# Minibinder design against a bacterial DUF1353 domain protein

The site on this bacterial DUF1353 domain protein posed a problem of hydrophobic fit. It was largely helical and rich in isoleucine, valine and aromatic side chains, with arginine, lysine and serine among them. A binder had to cover the nonpolar surface while accommodating those polar groups. All structures and outcomes here came from computational prediction, and real binding may differ.

Target sequence: MIKRPILKPVGKDKFELVEPYTYRGVEIPIGYKTNGANIPRIFWSIFPPNSPEYLSAIVVHDFMTEGNRTPKEYLRADTCLKDMMLELGVSKIKTWIFYISCRAYHVVRYGGV

Starting binder: SEEERERRERVRAIARAMLGGIFGPPPPDKRAAGRRLDASASAMSEEERRLLVDVVREELEKYPLSEEKKEAVVRIFA

Modelled complex:
């Protein structure tokens, strides 16, 4: 079982990282705040937001997609989401749906790799 | 067969929900997503996943996407 980021609620649907967190070289500083805004529409339309089952993977993905990213960076972030969800024990079919939805959204908006 | 038709209609409901989530307008409340797929999508069989590609191709015609973008989406689902 992988170590999860430790989050505290700091508002409606908003969380703050209370210690530094690293996942496969992605380093997220203490105090990082997120409400899932980077891709909230995709998650809200498919699965409930902020589920403990996959919230940790959402946080990492939000960090990786913050700001303007290239198509390759979106692919990397979406792949990280998939890999982390599987490590968290999310089922293959649910993980596939998250991954495919993010990929389709990003490719249509920002181009393919 | 009637079973095949029913299976295709179930897959179409899933495809519509996925594409609506990807390309549709944002929900009025982040927590109140009107088309939750959790139980339905988690029960999708491998046969239904294969059929999904064909159905997604059909449903994408409803969206103002170029042929290039529609093909890219189909490749992702395949």
């Amino acid at each position: 079982m992988i170590k999860r980021p430790i989050l505290k609620p700091v508002g409606k649907d908003k969380f703050e990282l209370v210690e530094p967190y690293t996942y496969r070289g992605v380093e997220i500083p203490i105090g990082y705040k997120t409400n899932g805004a980077n891709i909230p529409r995709i998650f809200w339309s498919i699965f409930p937001p902020n589920s403990p089952e996959y919230l940790s993977a959402i946080v990492v993905h939000d960090f990786m997609t913050e700001g303007n990213r290239t198509p390759k960076e979106y692919l990397r972030a979406d792949t990280c989401l998939k890999d982390m969800m599987l490590e968290l024990g999310v089922s293959k079919i649910k993980t596939w749906i998250f991954y495919i939805s993010c990929r389709a959204y990003h490719v249509v908006r920002y181009g393919g790799v | 067969s009637e079973e095949e038709r029913e299976r295709r209609e179930r897959v179409r409901a899933i495809a519509r929900a996925m594409l609506g989530g990807i390309f549709g307008p944002p929900p009025p409340d982040k927590r109140a997503a009107g088309r939750r797929l959790d139980a339905s999508a988690s029960a999708m069989s491998e046969e239904e996943r294969r059929l999904l590609v064909d159905v997604v191709r059909e449903e994408l015609e409803k969206y103002p996407l170029s042929e290039e973008k529609k093909e890219a989406v189909v490749r992702i689902f395949a």

The starting design was a 78-residue minibinder with four helices. Its Met18, Ile22, Phe23, Ile76 and Phe77 lay along the target helix that included Ile97 through Val108. Its second helix met the target's Trp44, Ile46 and Phe47, and formed salt bridges from Arg31 to target Asp13 and from Asp38 to target Lys94. Each variant was made from the current lead, initially this design, and compared with it. All changes were in the binder.

Variant 1. Leu65Met gave no departure from the current lead in predicted affinity. Leucine in this loop only grazed target Val108, as did methionine, so one nonpolar side chain seemed to serve as well as the other. Elsewhere, binder Phe23 gained contact with target Ala104 and the Arg31 salt bridge was lost. Leu65 was retained.

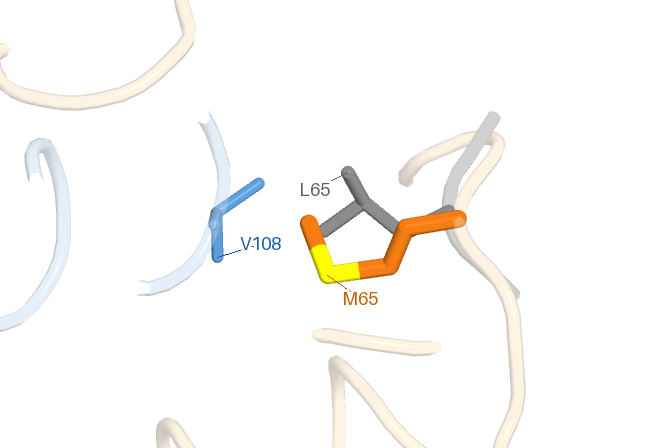
Leu65Met beside target Val108, with the old side chain gray, the new one orange and target residues blue. Dashes in these pictures mark polar contacts in a single prediction; the discussion ignores those that don't recur across predictions.

Variant 2. With Leu37Arg, predicted affinity slipped. Leucine in helix 2 had rested against target Ile46, whereas arginine found no steady partner. The binder shifted, losing the Arg31 salt bridge and the contacts of Pro26 with target Arg41 and Asp38 with target Phe47. A long, charged side chain probably suited this nonpolar patch poorly, and the change was dropped.

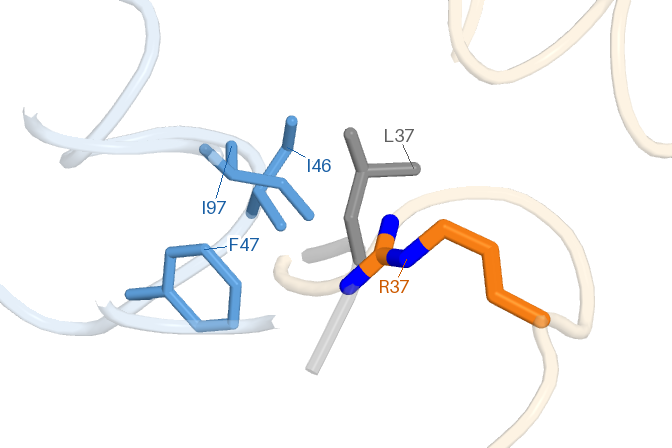
Leu37Arg near target Ile46, Phe47 and Ile97, with the old binder laid onto the new pose.

Variant 3. Versus the current lead, Gly21Gln was predicted to be a far weaker binder. Glycine in helix 1 had lightly touched target Arg41, Ile42 and Ser45. Glutamine hydrogen-bonded to Ser45, including its backbone, and lay against Ile46. Binder Ala41 and Val73 also gained contacts, while Met44 left target Ile93. These gains did not explain the decline, though a side chain may have crowded a spot where glycine allowed close approach. Gly21 stayed.

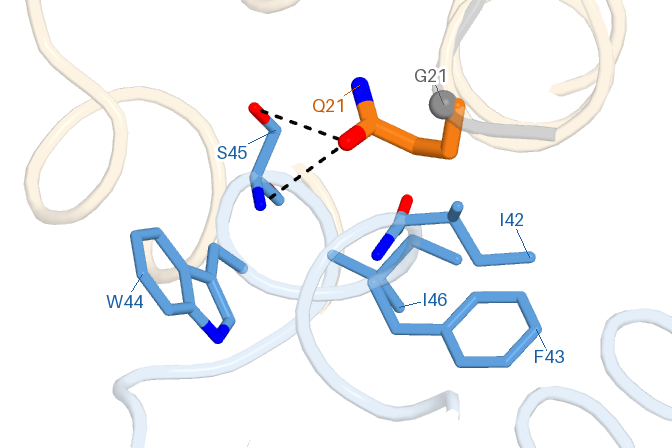
Gly21Gln beside the target stretch from Ile42 to Ile46.

Variant 4. Met18Tyr brought a steep decline in predicted affinity. Methionine in helix 1 had lain against target Ile97, but with tyrosine the binder could not be placed with confidence. The rigid ring and its hydroxyl may have been unable to fit where a flexible nonpolar chain did. The change was discarded.

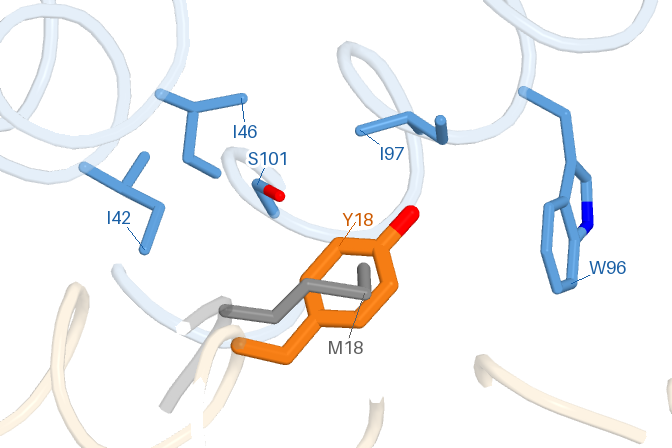
Met18Tyr with target Ile42, Ile46, Trp96, Ile97 and Ser101.

Variant 5. With Arg31Gly, predicted affinity was preserved. Arginine in helix 2 had touched target Trp44 and Pro49 and paired with Asp13, and glycine kept none of this. Binder Val73 reached target Ala104, while Met44 left Ile93. The arginine's contacts, salt bridge included, apparently offered little net benefit. The lead was unchanged.

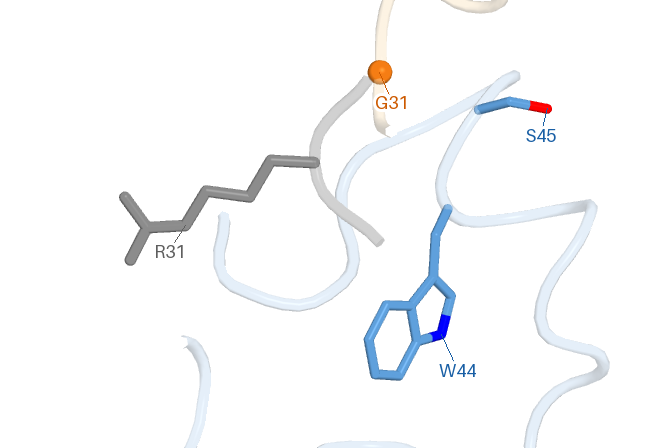
Arg31Gly near target Trp44 and Ser45, with the old binder laid onto the new pose.

Variant 6. Against the current lead, Arg31Glu was probably the stronger binder. Glutamate also gave up the arginine's contacts and made no lasting ones itself. Elsewhere, binder Met18 gained target Trp96, Lys30 gained Ser45 and Leu37 gained Ile97, while Pro26 left Arg41 and both Met44 and Arg49 left Ile93. Since glycine had not helped, removing arginine was not a sufficient explanation. Glutamate's charge or greater helix preference may have favored the rearranged interface. This variant became the current lead.

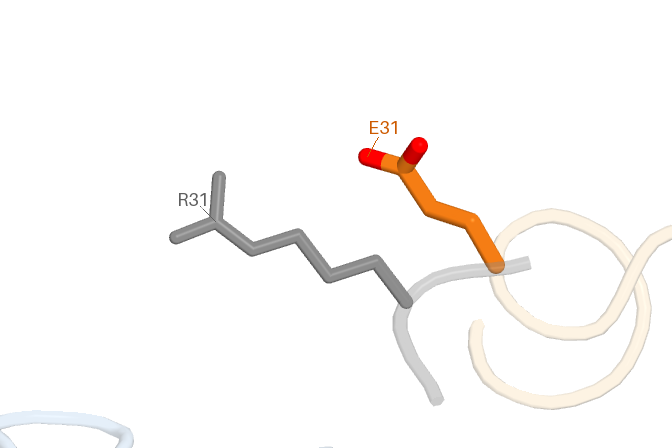
Arg31Glu, with the old binder laid onto the new pose and no target residue close enough to draw.

Variant 7. Leu37Thr produced a large decline in predicted affinity. In the current lead, leucine rested against target Ile97. Threonine merely brushed Ile46, and binder Lys30 lost its contact with target Ser45. The shorter, more polar side chain probably could not fill the space that leucine had occupied. It was not kept.

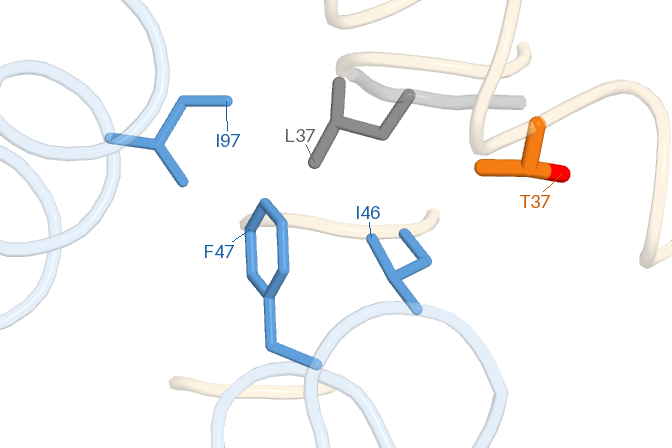
Leu37Thr with target Ile46, Phe47 and Ile97.

Variant 8. With Met18Asp, predicted affinity fell sharply. Methionine had nestled among target Trp96, Ile97 and Ile100, and the aspartate variant yielded no reliable binding arrangement. Burying a short carboxylate among those side chains would be costly. Together with the tyrosine result, this suggested a need for both nonpolar character and a suitable shape. Met18 remained.

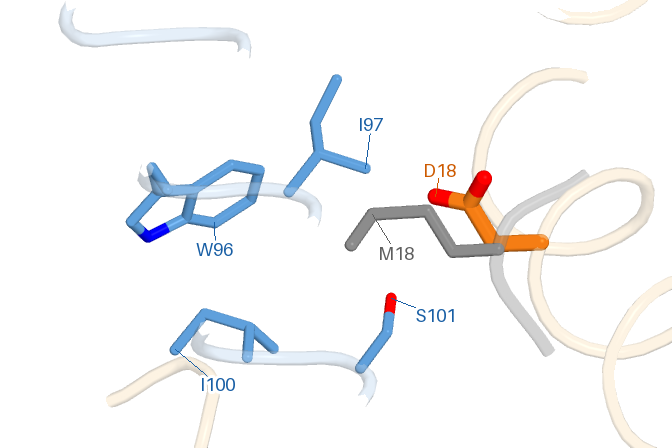
Met18Asp near target Trp96, Ile97, Ile100 and Ser101, with the variant laid onto the earlier design's pose.

Variant 9. Compared with the current lead, Ala17Ser was probably an equally good binder. Both residues made only glancing contact with target Ile46 from helix 1. A small hydroxyl appeared to be tolerated at this margin of the interface, and alanine was retained.

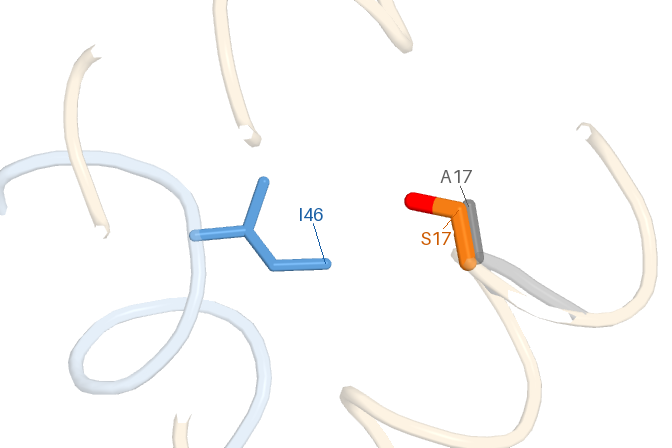
Ala17Ser beside target Ile46.

Variant 10. Pro27Asn left predicted affinity level with the current lead. Asparagine kept the loop contact that proline had made with target Ser45. Binder Gly34 gained a backbone-to-backbone hydrogen bond with target Ile46, and Leu37 also reached Ile46. These additions brought no evident advantage, and the change was not carried forward.

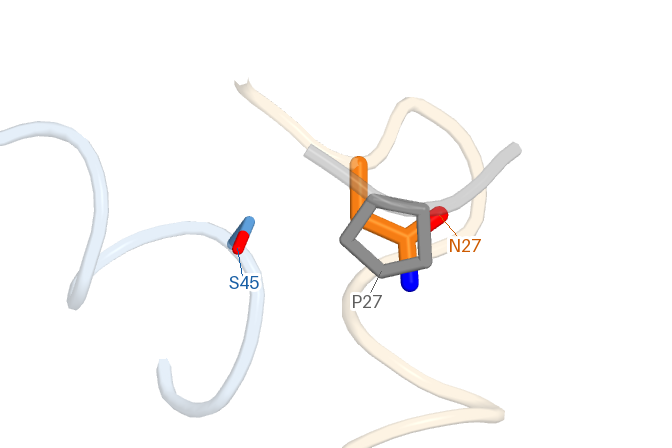
Pro27Asn beside target Ser45.

Variant 11. With Ala72Ser, predicted affinity held steady. Alanine in helix 4 had just reached target Val107, and serine sat more fully against it. A polar hydroxyl presumably had little to gain from a valine neighbor. Ala72 stayed.

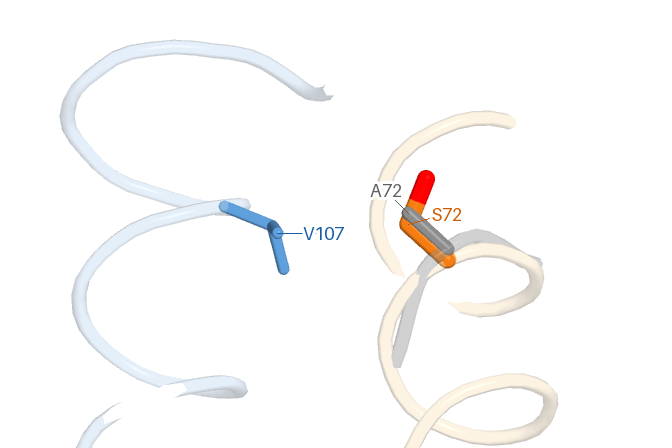
Ala72Ser beside target Val107.

Variant 12. Versus the current lead, Pro25Ile was expected to bind about equally well. The loop proline had only skimmed target Arg41, and isoleucine had no consistent target contact. Neither that light touch nor the proline ring seemed essential. The lead stood.

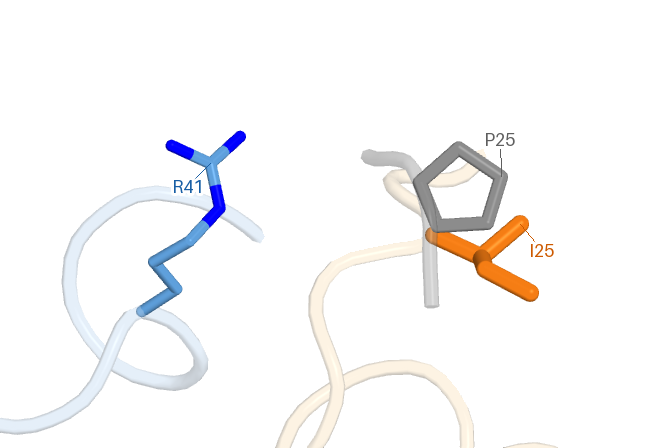
Pro25Ile near target Arg41.

Variant 13. Ile76Val gave an improvement over the current lead in predicted affinity. Isoleucine in helix 4 had contacted target Ile100, Arg103 and Val107. Valine kept these partners and restored a contact with Ala104 that the starting design had made. Being one carbon smaller but still branched and nonpolar, it may have let the helices settle more closely together. This variant, which also carried Glu31, became the current lead.

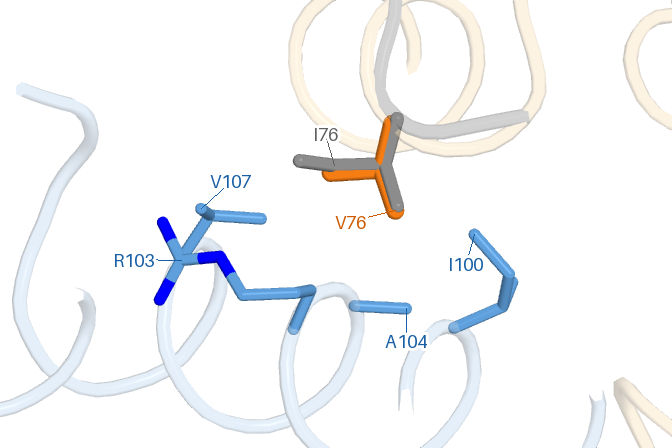
Ile76Val with target Ile100, Arg103, Ala104 and Val107.

Variant 14. With Leu37His, predicted affinity dropped steeply. Histidine lay against target Phe47 in place of leucine's partner, Ile97. Binder Pro26 and Lys30 both lost target Ser45, and Val73 lost Ala104. A flat, polar ring was apparently a poor substitute for leucine's aliphatic branch, even with an aromatic neighbor available. The change was dropped.

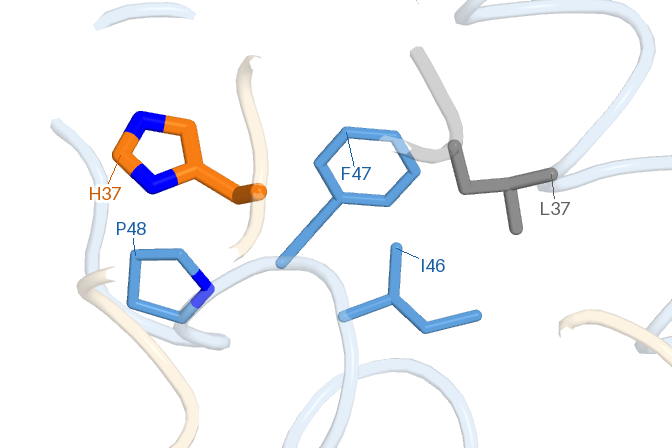
Leu37His near target Ile46, Phe47 and Pro48, with the old binder laid onto the new pose.

Variant 15. Against the current lead, Glu3Ser was probably an equally good binder. Neither residue engaged the target from this position near the start of helix 1, which likely explained why removing the charge mattered so little. Glu3 was kept.

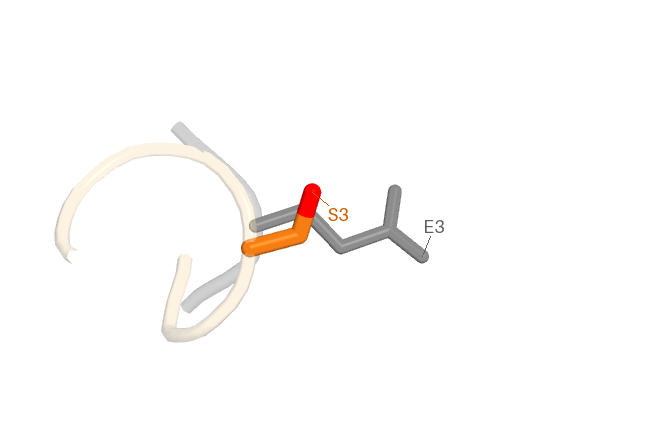
Glu3Ser, with no target residue close enough to draw.

Variant 16. Pro25Asp showed no departure from the current lead in predicted affinity. Aspartate lost proline's faint contact with target Arg41 and formed no salt bridge to it, despite their opposite charges. Binder Pro26 also left target Ser45 and Val73 left Ala104, at no apparent cost. The change was not adopted.

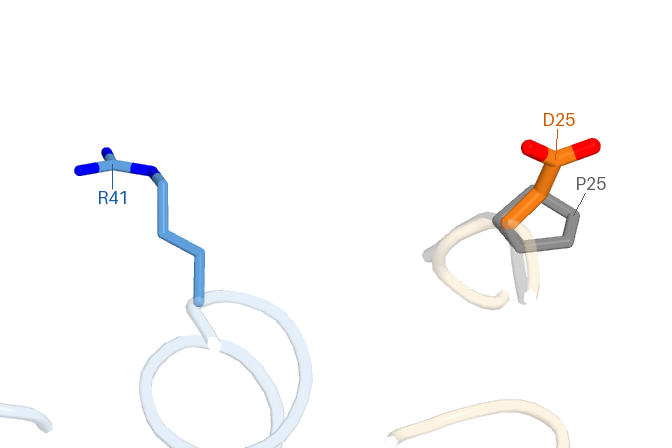
Pro25Asp near target Arg41.

Variant 17. With Pro25Arg, predicted affinity was preserved. Arginine likewise gave up the light contact with target Arg41 and found no other partner. Tolerance of either charge suggested that this side chain could remain in solvent. Proline stayed.

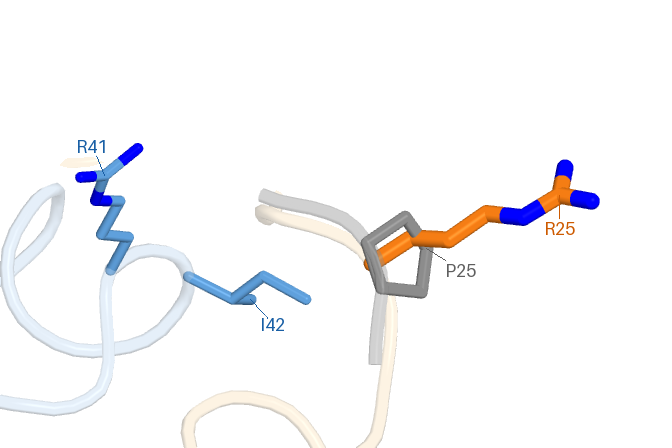
Pro25Arg near target Arg41 and Ile42.

Variant 18. Versus the current lead, Pro25Phe was predicted to be a much weaker binder. Phenylalanine lost the faint touch on target Arg41 and made no stable contact, while binder Pro26 left target Ser45. Aspartate had caused the same losses without penalty, so the contacts did not explain this result. The aromatic ring may have disturbed the loop itself. It was discarded.

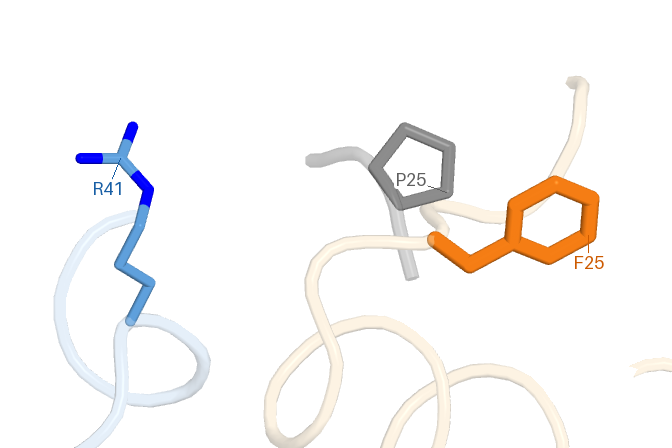
Pro25Phe near target Arg41.

Variant 19. Leu37Glu caused a large decline in predicted affinity. Glutamate lost leucine's contact with target Ile97 and gained no steady replacement. The binder shifted, and both Pro26 and Lys30 came away from target Ser45. As with arginine, threonine and histidine, the likely cause was a polar group where the target offered nonpolar surface. Leu37 was retained.

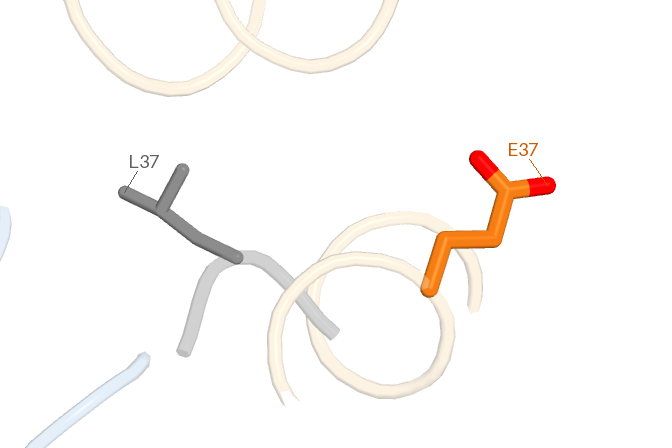
Leu37Glu, with the old binder laid onto the new pose and no target residue close enough to draw.

The best design overall was variant 13, which differed from the start by Arg31Glu/Ile76Val. It was predicted to bind far better than the starting design, and its interface was modelled with confidence.

Final binder: SEEERERRERVRAIARAMLGGIFGPPPPDKEAAGRRLDASASAMSEEERRLLVDVVREELEKYPLSEEKKEAVVRVFA

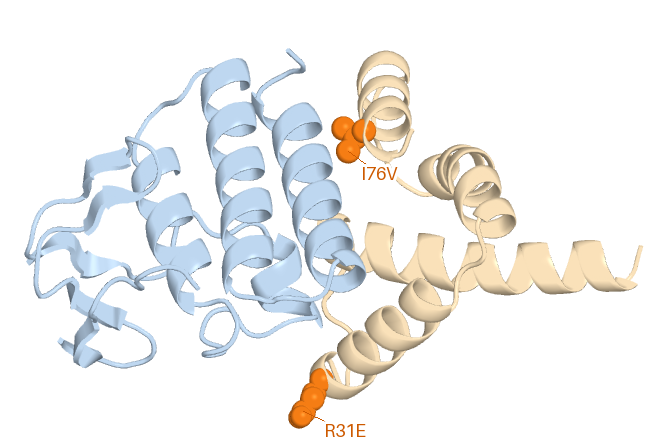
The whole final complex, with the target pale blue, the binder pale orange and the side chains that differ from the start as orange spheres.

The predictions favored a close-fitting nonpolar face against the target helix bearing Trp96 to Val108. They favored flexible methionine at binder position 18, against target Trp96, Ile97 and Ile100, and leucine at 37, against Ile97. At 76, valine was preferred to isoleucine against target Ile100, Arg103, Ala104 and Val107. Binder Ile22, Phe23, Met44, Leu52, Val73 and Phe77 extended this face, and Asp38 paired with target Lys94, although none of these was varied.

On the other side of the site, the final model relied on backbone hydrogen bonds, from binder Gly21 to target Ser45, from Gly24 to Arg41, and from Lys30 to the backbone of Trp44. The predictions favored glycine over glutamine at 21, and glutamate over arginine or glycine at 31, despite its lack of a steady target partner. Positions 3, 17, 27, 65 and 72 tolerated the changes tried, as did 25 except for phenylalanine. Beyond that ring, the chief things to avoid were polar or charged residues at 37, tyrosine or aspartate at 18, and added bulk at 21, even when it brought new hydrogen bonds.